# Editing a minibinder against proteasome subunit beta

The starting design is a helical minibinder of 63 residues, modelled against proteasome subunit beta from Cryptomonas. All structures and outcomes described here are computed predictions, and none comes from an experiment.

Target sequence: MDTIISIAGNDFAIIAMNTSVINSIVFVKEDLDKFMEIGKNKFLAVSGYPGDVAQFTDFIQKTLLLHSLRTGLPLSTHSVANCIRKEISECLRKNPFKISILLIGFDKGVGSSLYSVDNLGALQRMEYCVQGYAAFFLFSFLDRRYKPKMKIEDILDIIIQSKTILKNRFIINQINFLIKIVDSKGCRNIGII

Starting binder: SSEEIRKEMLKEYREKYPGIEDYLSAILMMVRAGYSIEEALEWAKERGLELPREVVEEYIKEN

Predicted structure:
Amino acid sequence: MDTIISIAGNDFAIIAMNTSVINSIVFVKEDLDKFMEIGKNKFLAVSGYPGDVAQFTDFIQKTLLLHSLRTGLPLSTHSVANCIRKEISECLRKNPFKISILLIGFDKGVGSSLYSVDNLGALQRMEYCVQGYAAFFLFSFLDRRYKPKMKIEDILDIIIQSKTILKNRFIINQINFLIKIVDSKGCRNIGII
Amino acid sequence: SSEEIRKEMLKEYREKYPGIEDYLSAILMMVRAGYSIEEALEWAKERGLELPREVVEEYIKEN
């Protein structure tokens, strides 16, 4: 069950993605391939049809790297989001990617941001987003609990409560979220809940 | 020893309180983000989970 929760907080943003770690053994490498660090200050999460996820992730990684090499300057989070939108939109007439994109980033002077891009190339800046199988059950909860400039402890509480909601609704004993953060100190993995 | 006591306390709390692992993980994340252990303990207490500092210290040491 693929569920992604992303929240823009006070000078940071997070992506929480449920993992395929079963029986608390080892995080599967394929789950790591769904997350891509872009430079030092952005995370990209790609979900959808597995072949398309892999192909798009590889393509966009190379495209953004080439851009960075040509200009000598890192792209802003907004610019990366628009690059992704452009690439998805250009493929719509031929071979559409069946994917969804969540991007979080931190840009000096701007702060944190969260963008979503759907498989039709619709780009939207958001304060919080839920994607995947359980989005229907979590959306109203997040809408009630979100407030501007949330601190990390508020967001961690939201993730714990979201986990409880999903466990109760789907009668699932094990749901774990891998949590990635971006702030002025860069991108890092902060743990699993 | 005091280390053995902390380990036994953590084991006891894990057995007694369902869901404690989520809170311990969150506390670890708060501490790594620059919160004091006292701030994290107060956060957990406000949510109905009163943890001895020793339990949290042992959990942090494990991780």

The binder lays its second helix across a target helix and the neighbouring strands. Binder A26 and M29 meet target L156, and M29 reaches on to target I179 and the strand from I190 to I193. Binder D22 and Y23 touch target I160, with D22 also forming a salt bridge to target K163.

The rest of the interface is largely polar. Binder M30, Y35 in the following loop, and W43 in helix 3 gather around target E153, while binder R47 pairs with target D157. Each variant is made from, and compared with, the best design so far, called the current lead.

## The contact face of helix 2

With M30Y, predicted affinity falls sharply. The binder's methionine lies against target E153, whereas the tyrosine variant cannot be placed reliably on the target. A rigid ring may fit poorly where a flexible chain can bend around its neighbours.

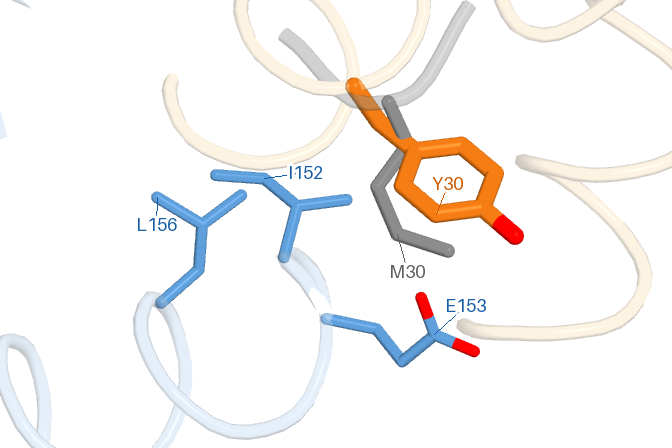
M30Y is shown with target I152, E153 and L156, with the old side chain in gray, the new one in orange and target residues in blue. Throughout, dashed lines are the polar contacts of just the one model drawn; the description keeps to bonds found in a majority of the models.

M29R is predicted to weaken binding greatly. Methionine spans a mostly hydrophobic patch that includes target L156, I179, I190 and I192, and with arginine no dependable binding mode emerges. Burying a long, charged side chain among these residues is probably costly.

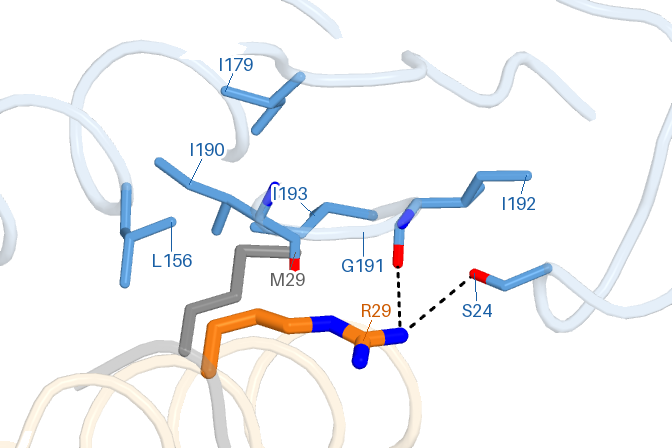
M29R is shown with target residues including L156, I179 and I190 to I193.

The A26I variant scores far below the current lead. Alanine rests its methyl group on target L156, and the isoleucine variant has no well-defined placement. The helices may approach too closely here to admit a branched side chain.

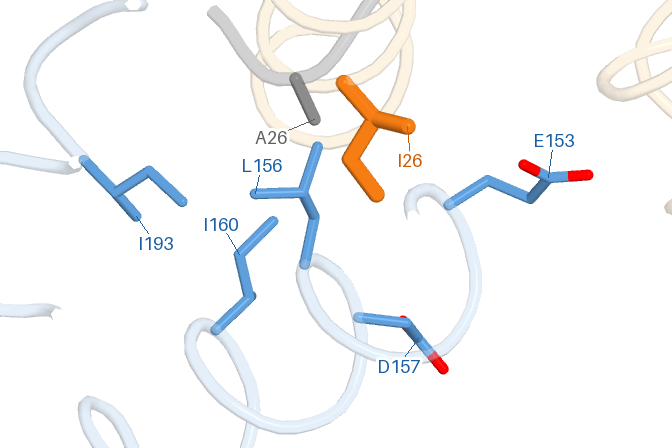
A26I appears beside target E153, L156, D157, I160 and I193.

M30W makes a much poorer predicted binder. As with tyrosine, replacing the methionine next to target E153 leaves the complex uncertain, which suggests that the site has trouble accommodating aromatic bulk.

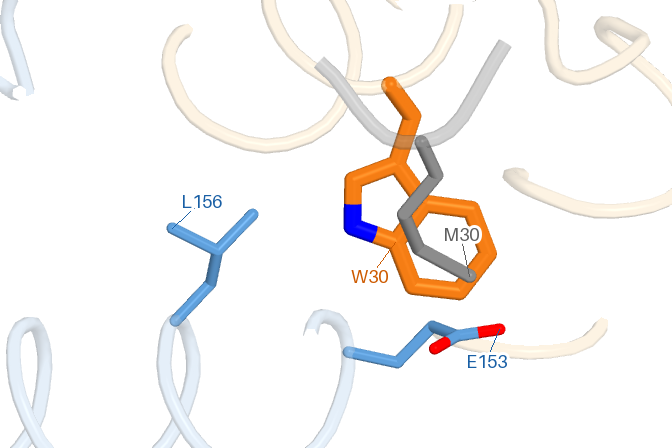
M30W is drawn with target E153 and L156.

## Around the target's acidic residues

Predicted affinity decreases with W43Y, in binder helix 3. Tryptophan lies against target E153 and D157 and donates a hydrogen bond to the E153 backbone. Tyrosine still touches E153 but bonds to D157 instead.

Contacts also shift elsewhere: binder S25 and R32 engage the target strand, while binder D22 and Y35 lose some packing. The larger indole and its backbone bond may seat the binder better, though such scattered changes make the cause hard to isolate.

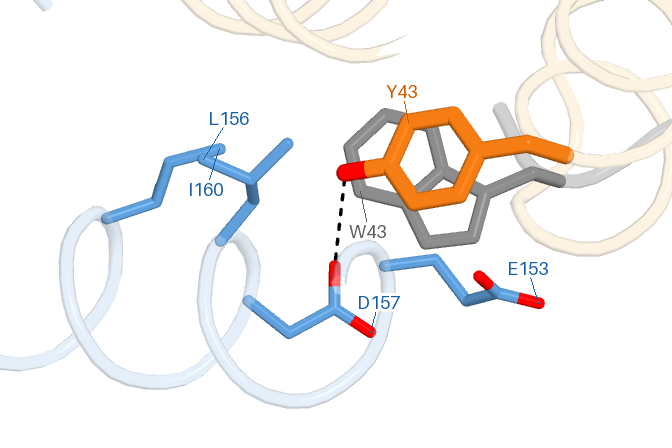
W43Y is shown near target E153, L156, D157 and I160.

Y35H, in the binder's loop, leaves predicted affinity about the same. Histidine preserves the hydrogen bond to target E153 but gives up tyrosine's close fit against I152 and E153, so that packing seems to contribute little. The starting design remains the current lead.

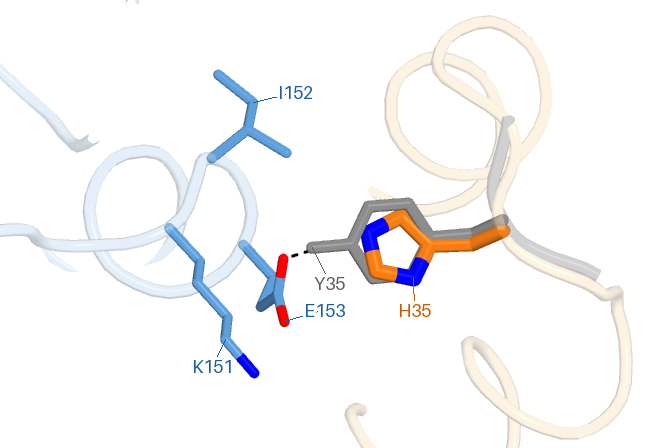
Y35H appears with target K151, I152 and E153.

## Helix 2 and the hydrophobic patch

With M29A, predicted affinity rises, and this variant becomes the current lead. Alanine keeps contact with target L156 and I190 while giving up the rest of methionine's reach. Meanwhile, binder S25 meets target I193, and binder R32 touches target I190 and makes a backbone hydrogen bond to target R188. The losses include binder Y23's contact with target I160 and binder W43's bond to the target E153 backbone.

A small side chain plausibly lets helix 2 settle better against the strand. A residue with extensive contacts is not necessarily the best one for its position.

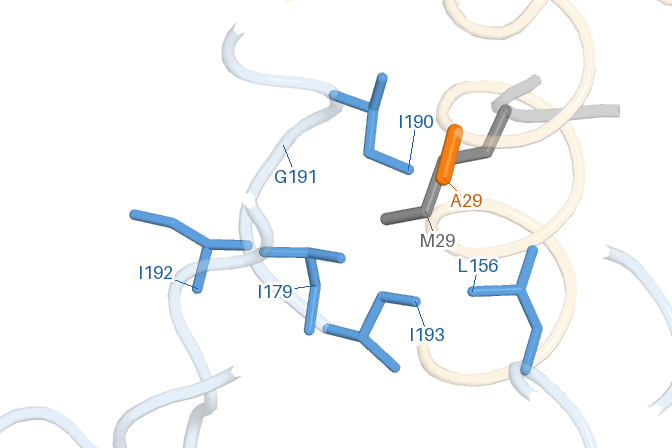
M29A is drawn with target L156, I179 and I190 to I193.

Adding M30Y to the lead that carries M29A lowers predicted affinity steeply. Tyrosine reaches target I152 and L156 as well as methionine's partner, E153. However, binder Y35 loses its hydrogen bond and packing with E153, and binder W43 loses contact with target D157, although it regains its backbone bond. The ring appears to win its contacts at its neighbours' expense.

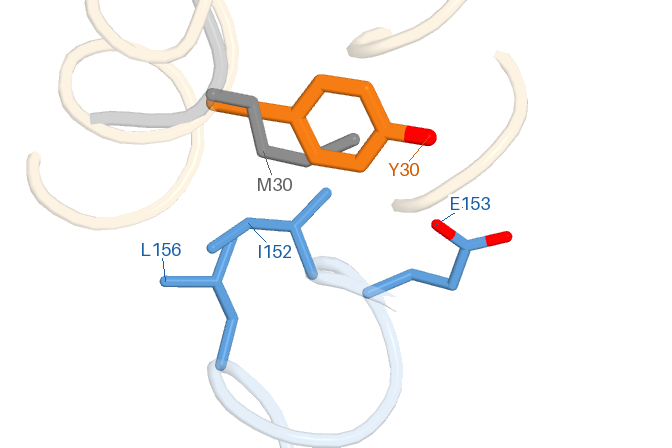
M30Y is shown among target I152, E153 and L156.

A26V scores far below the current lead. In this background alanine only grazes target L156, I160 and I193, and valine sits firmly against them. Yet binder W43 loses packing with target E153 and I160, as does binder R47 with target D157. Filling the apparent gap may push helix 3 out of position.

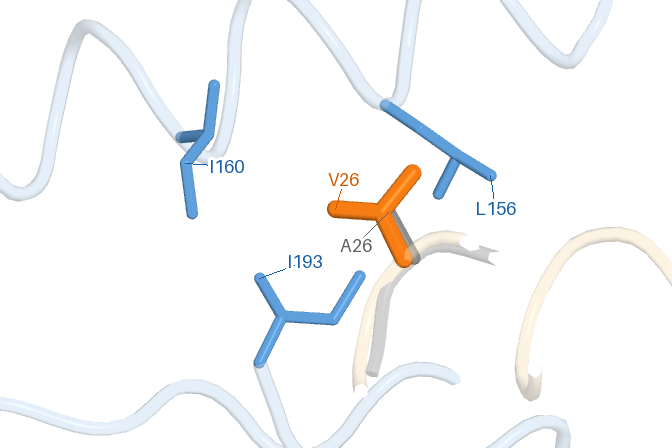
A26V appears with target L156, I160 and I193.

A large decrease in predicted affinity follows A26R. Alanine's light contacts give way to a complex with no trustworthy arrangement. Arginine is probably too long for this spot, and its charge is ill matched to the target's leucine and isoleucines.

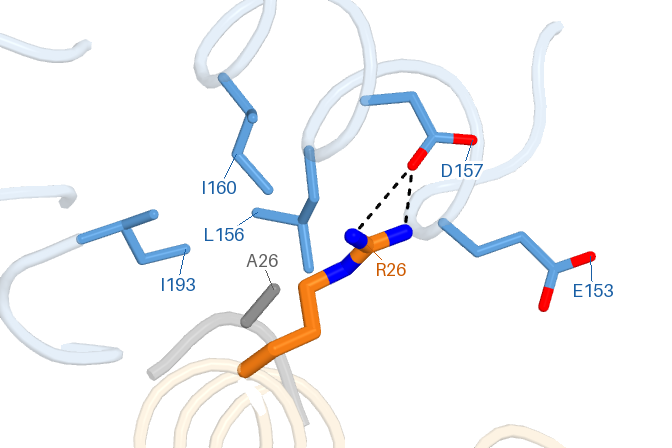
A26R is drawn beside target E153, L156, D157, I160 and I193.

A26Y is predicted to weaken binding severely. The binder's placement is again unresolved. Since tyrosine is uncharged, size is the simplest explanation shared by the replacements for this alanine.

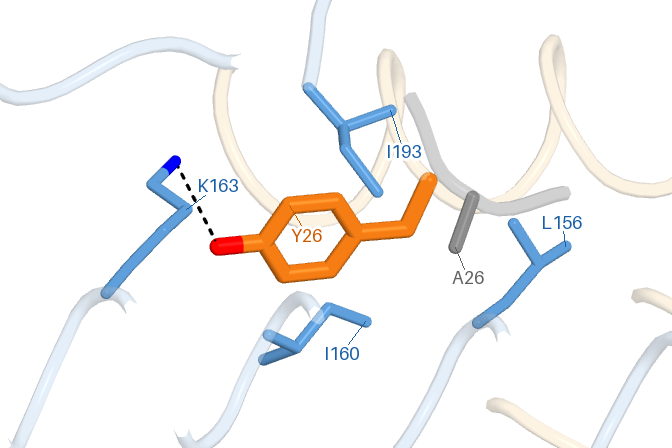
A26Y is shown with target L156, I160, K163 and I193.

S25I, one position earlier in helix 2, gives a far poorer predicted binder. Serine touches target I193, which might seem a natural partner for isoleucine, but the variant finds no convincing position on the target. Crowding is possible, though there are no reliable new contacts to confirm it.

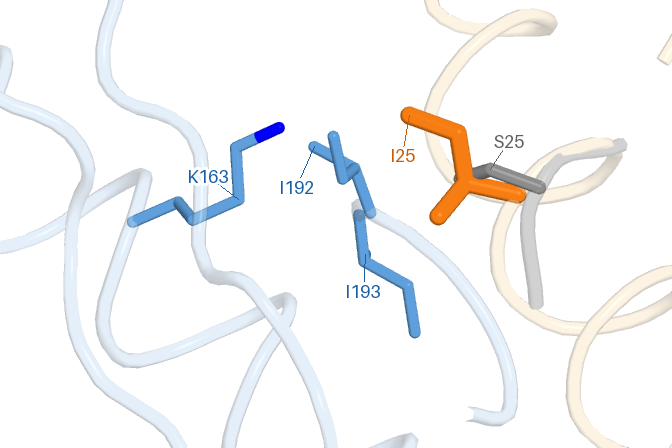
The S25I variant is laid onto the earlier design's pose, beside target K163, I192 and I193.

## Helices 3 and 4

Predicted affinity falls with R47Y. The arginine in binder helix 3 forms a salt bridge with target D157. Tyrosine still touches and hydrogen bonds to that aspartate but offers no positive charge. Binder W43 also loses contact with target D157 and I160, while binder Y23 regains I160. A neutral hydrogen bond seems an incomplete substitute for the charge pair.

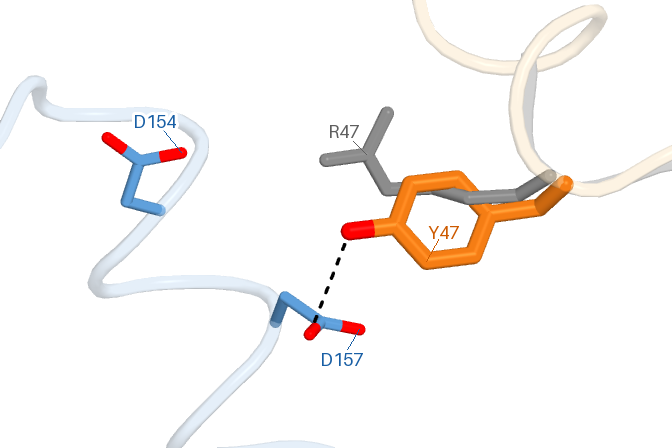
R47Y appears near target D154 and D157.

R53K, in binder helix 4, scores about level with the current lead and is not carried forward. Neither side chain makes a lasting contact with the target, and both are positive, which is consistent with so little change.

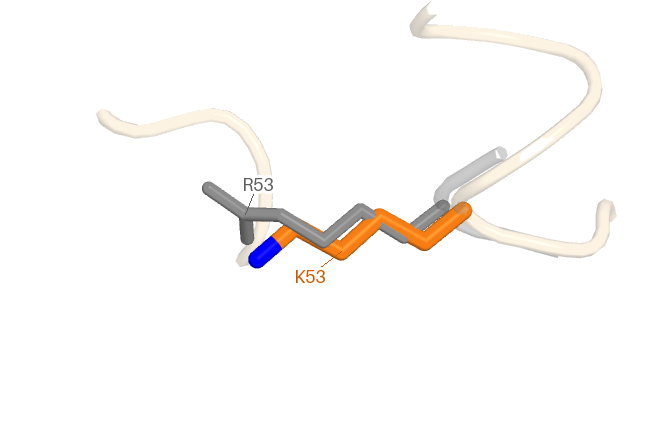
R53K is shown with no target residue close enough to be drawn.

## Along helix 2

A33V is predicted to strengthen binding, and it joins M29A in the current lead. Alanine touches target I152 and makes a backbone hydrogen bond to target R188. Valine keeps I152 and extends to target I181 and I190. The backbone bonds from binder positions 32 and 33 to R188 disappear, while binder W43 recovers its bond to the target E153 backbone. Valine's extra methyl groups likely fill available space among the isoleucines, outweighing the lost bonds.

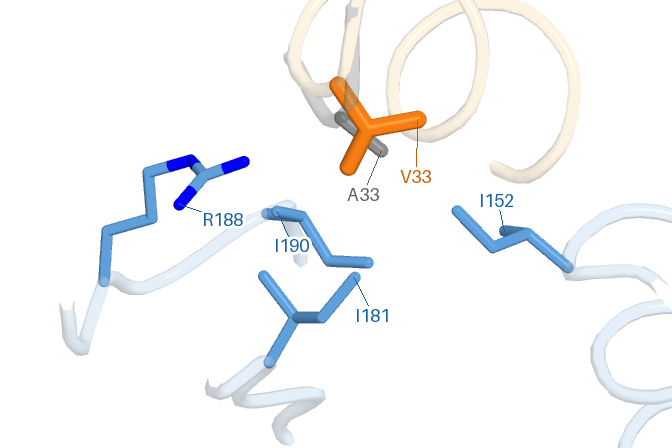
A33V is drawn with target I152, I181, R188 and I190.

On the M29A/A33V lead, A26V decreases predicted affinity sharply. Valine adds target I160 and I193 to alanine's contact with L156, but binder W43 loses its bond to the target E153 backbone. Once more, bulk at position 26 seems to disturb the seating of helix 3.

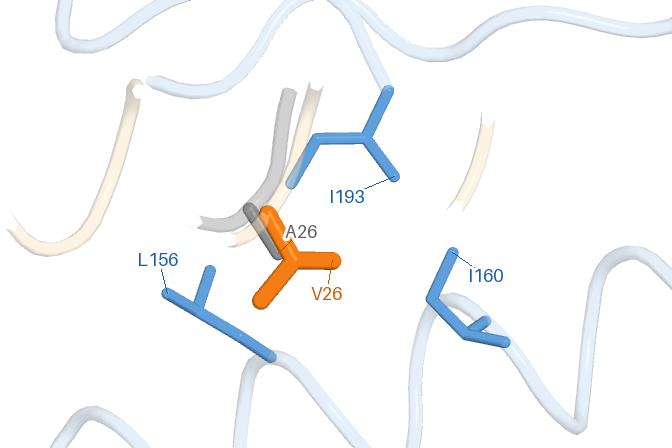
A26V is shown against target L156, I160 and I193.

M30Y in the same background scores far below the current lead. Methionine still rests against target E153, and the tyrosine variant cannot be positioned with any certainty. The edits at binder positions 29 and 33 apparently do not make a ring acceptable here.

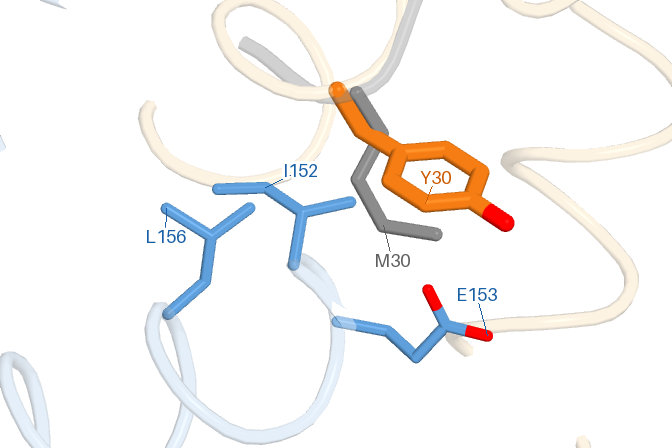
M30Y appears beside target I152, E153 and L156.

## The whole interface

The best design overall is M29A/A33V. Its predicted affinity is far above that of the starting design, and its interface is modelled with confidence.

Final binder: SSEEIRKEMLKEYREKYPGIEDYLSAILAMVRVGYSIEEALEWAKERGLELPREVVEEYIKEN

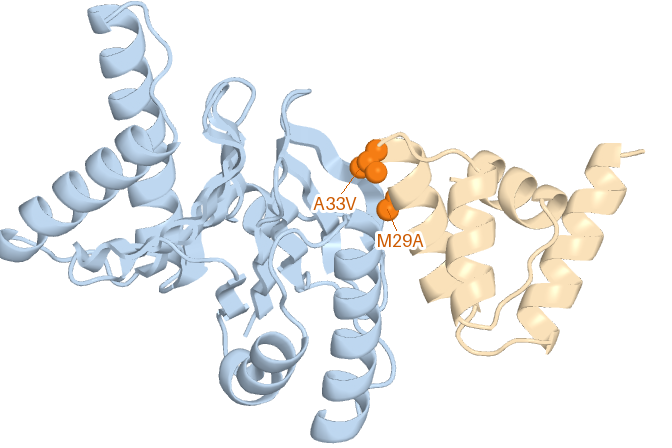
The final complex shows the target in pale blue and the binder in pale orange, with the side chains changed by M29A/A33V as orange spheres.

The predictions favor a binder whose second helix presents compact side chains to the target's hydrophobic surface: serine at 25 against target I193, alanine at 26 against L156, and alanine at 29 against I190. Position 33 has room for a little more, with valine meeting target I152, I181 and I190. Beside it, binder R32 bonds to the target I190 backbone.

Around this centre, the favored design keeps salt bridges from binder R47 to target D157 and from binder D22 to target K163, although no variant tests D22. Target E153 is met by a flexible methionine at binder position 30, a tryptophan at 43, and a hydrogen-bonding residue at 35, where tyrosine and histidine do about equally well.

The predictions disfavor every tested enlargement of A26, aromatic rings at 30, isoleucine at 25, arginine at 29, and tyrosine at 43 or 47. Added bulk appears useful only where it leaves the binder's hold around target E153 and D157 intact.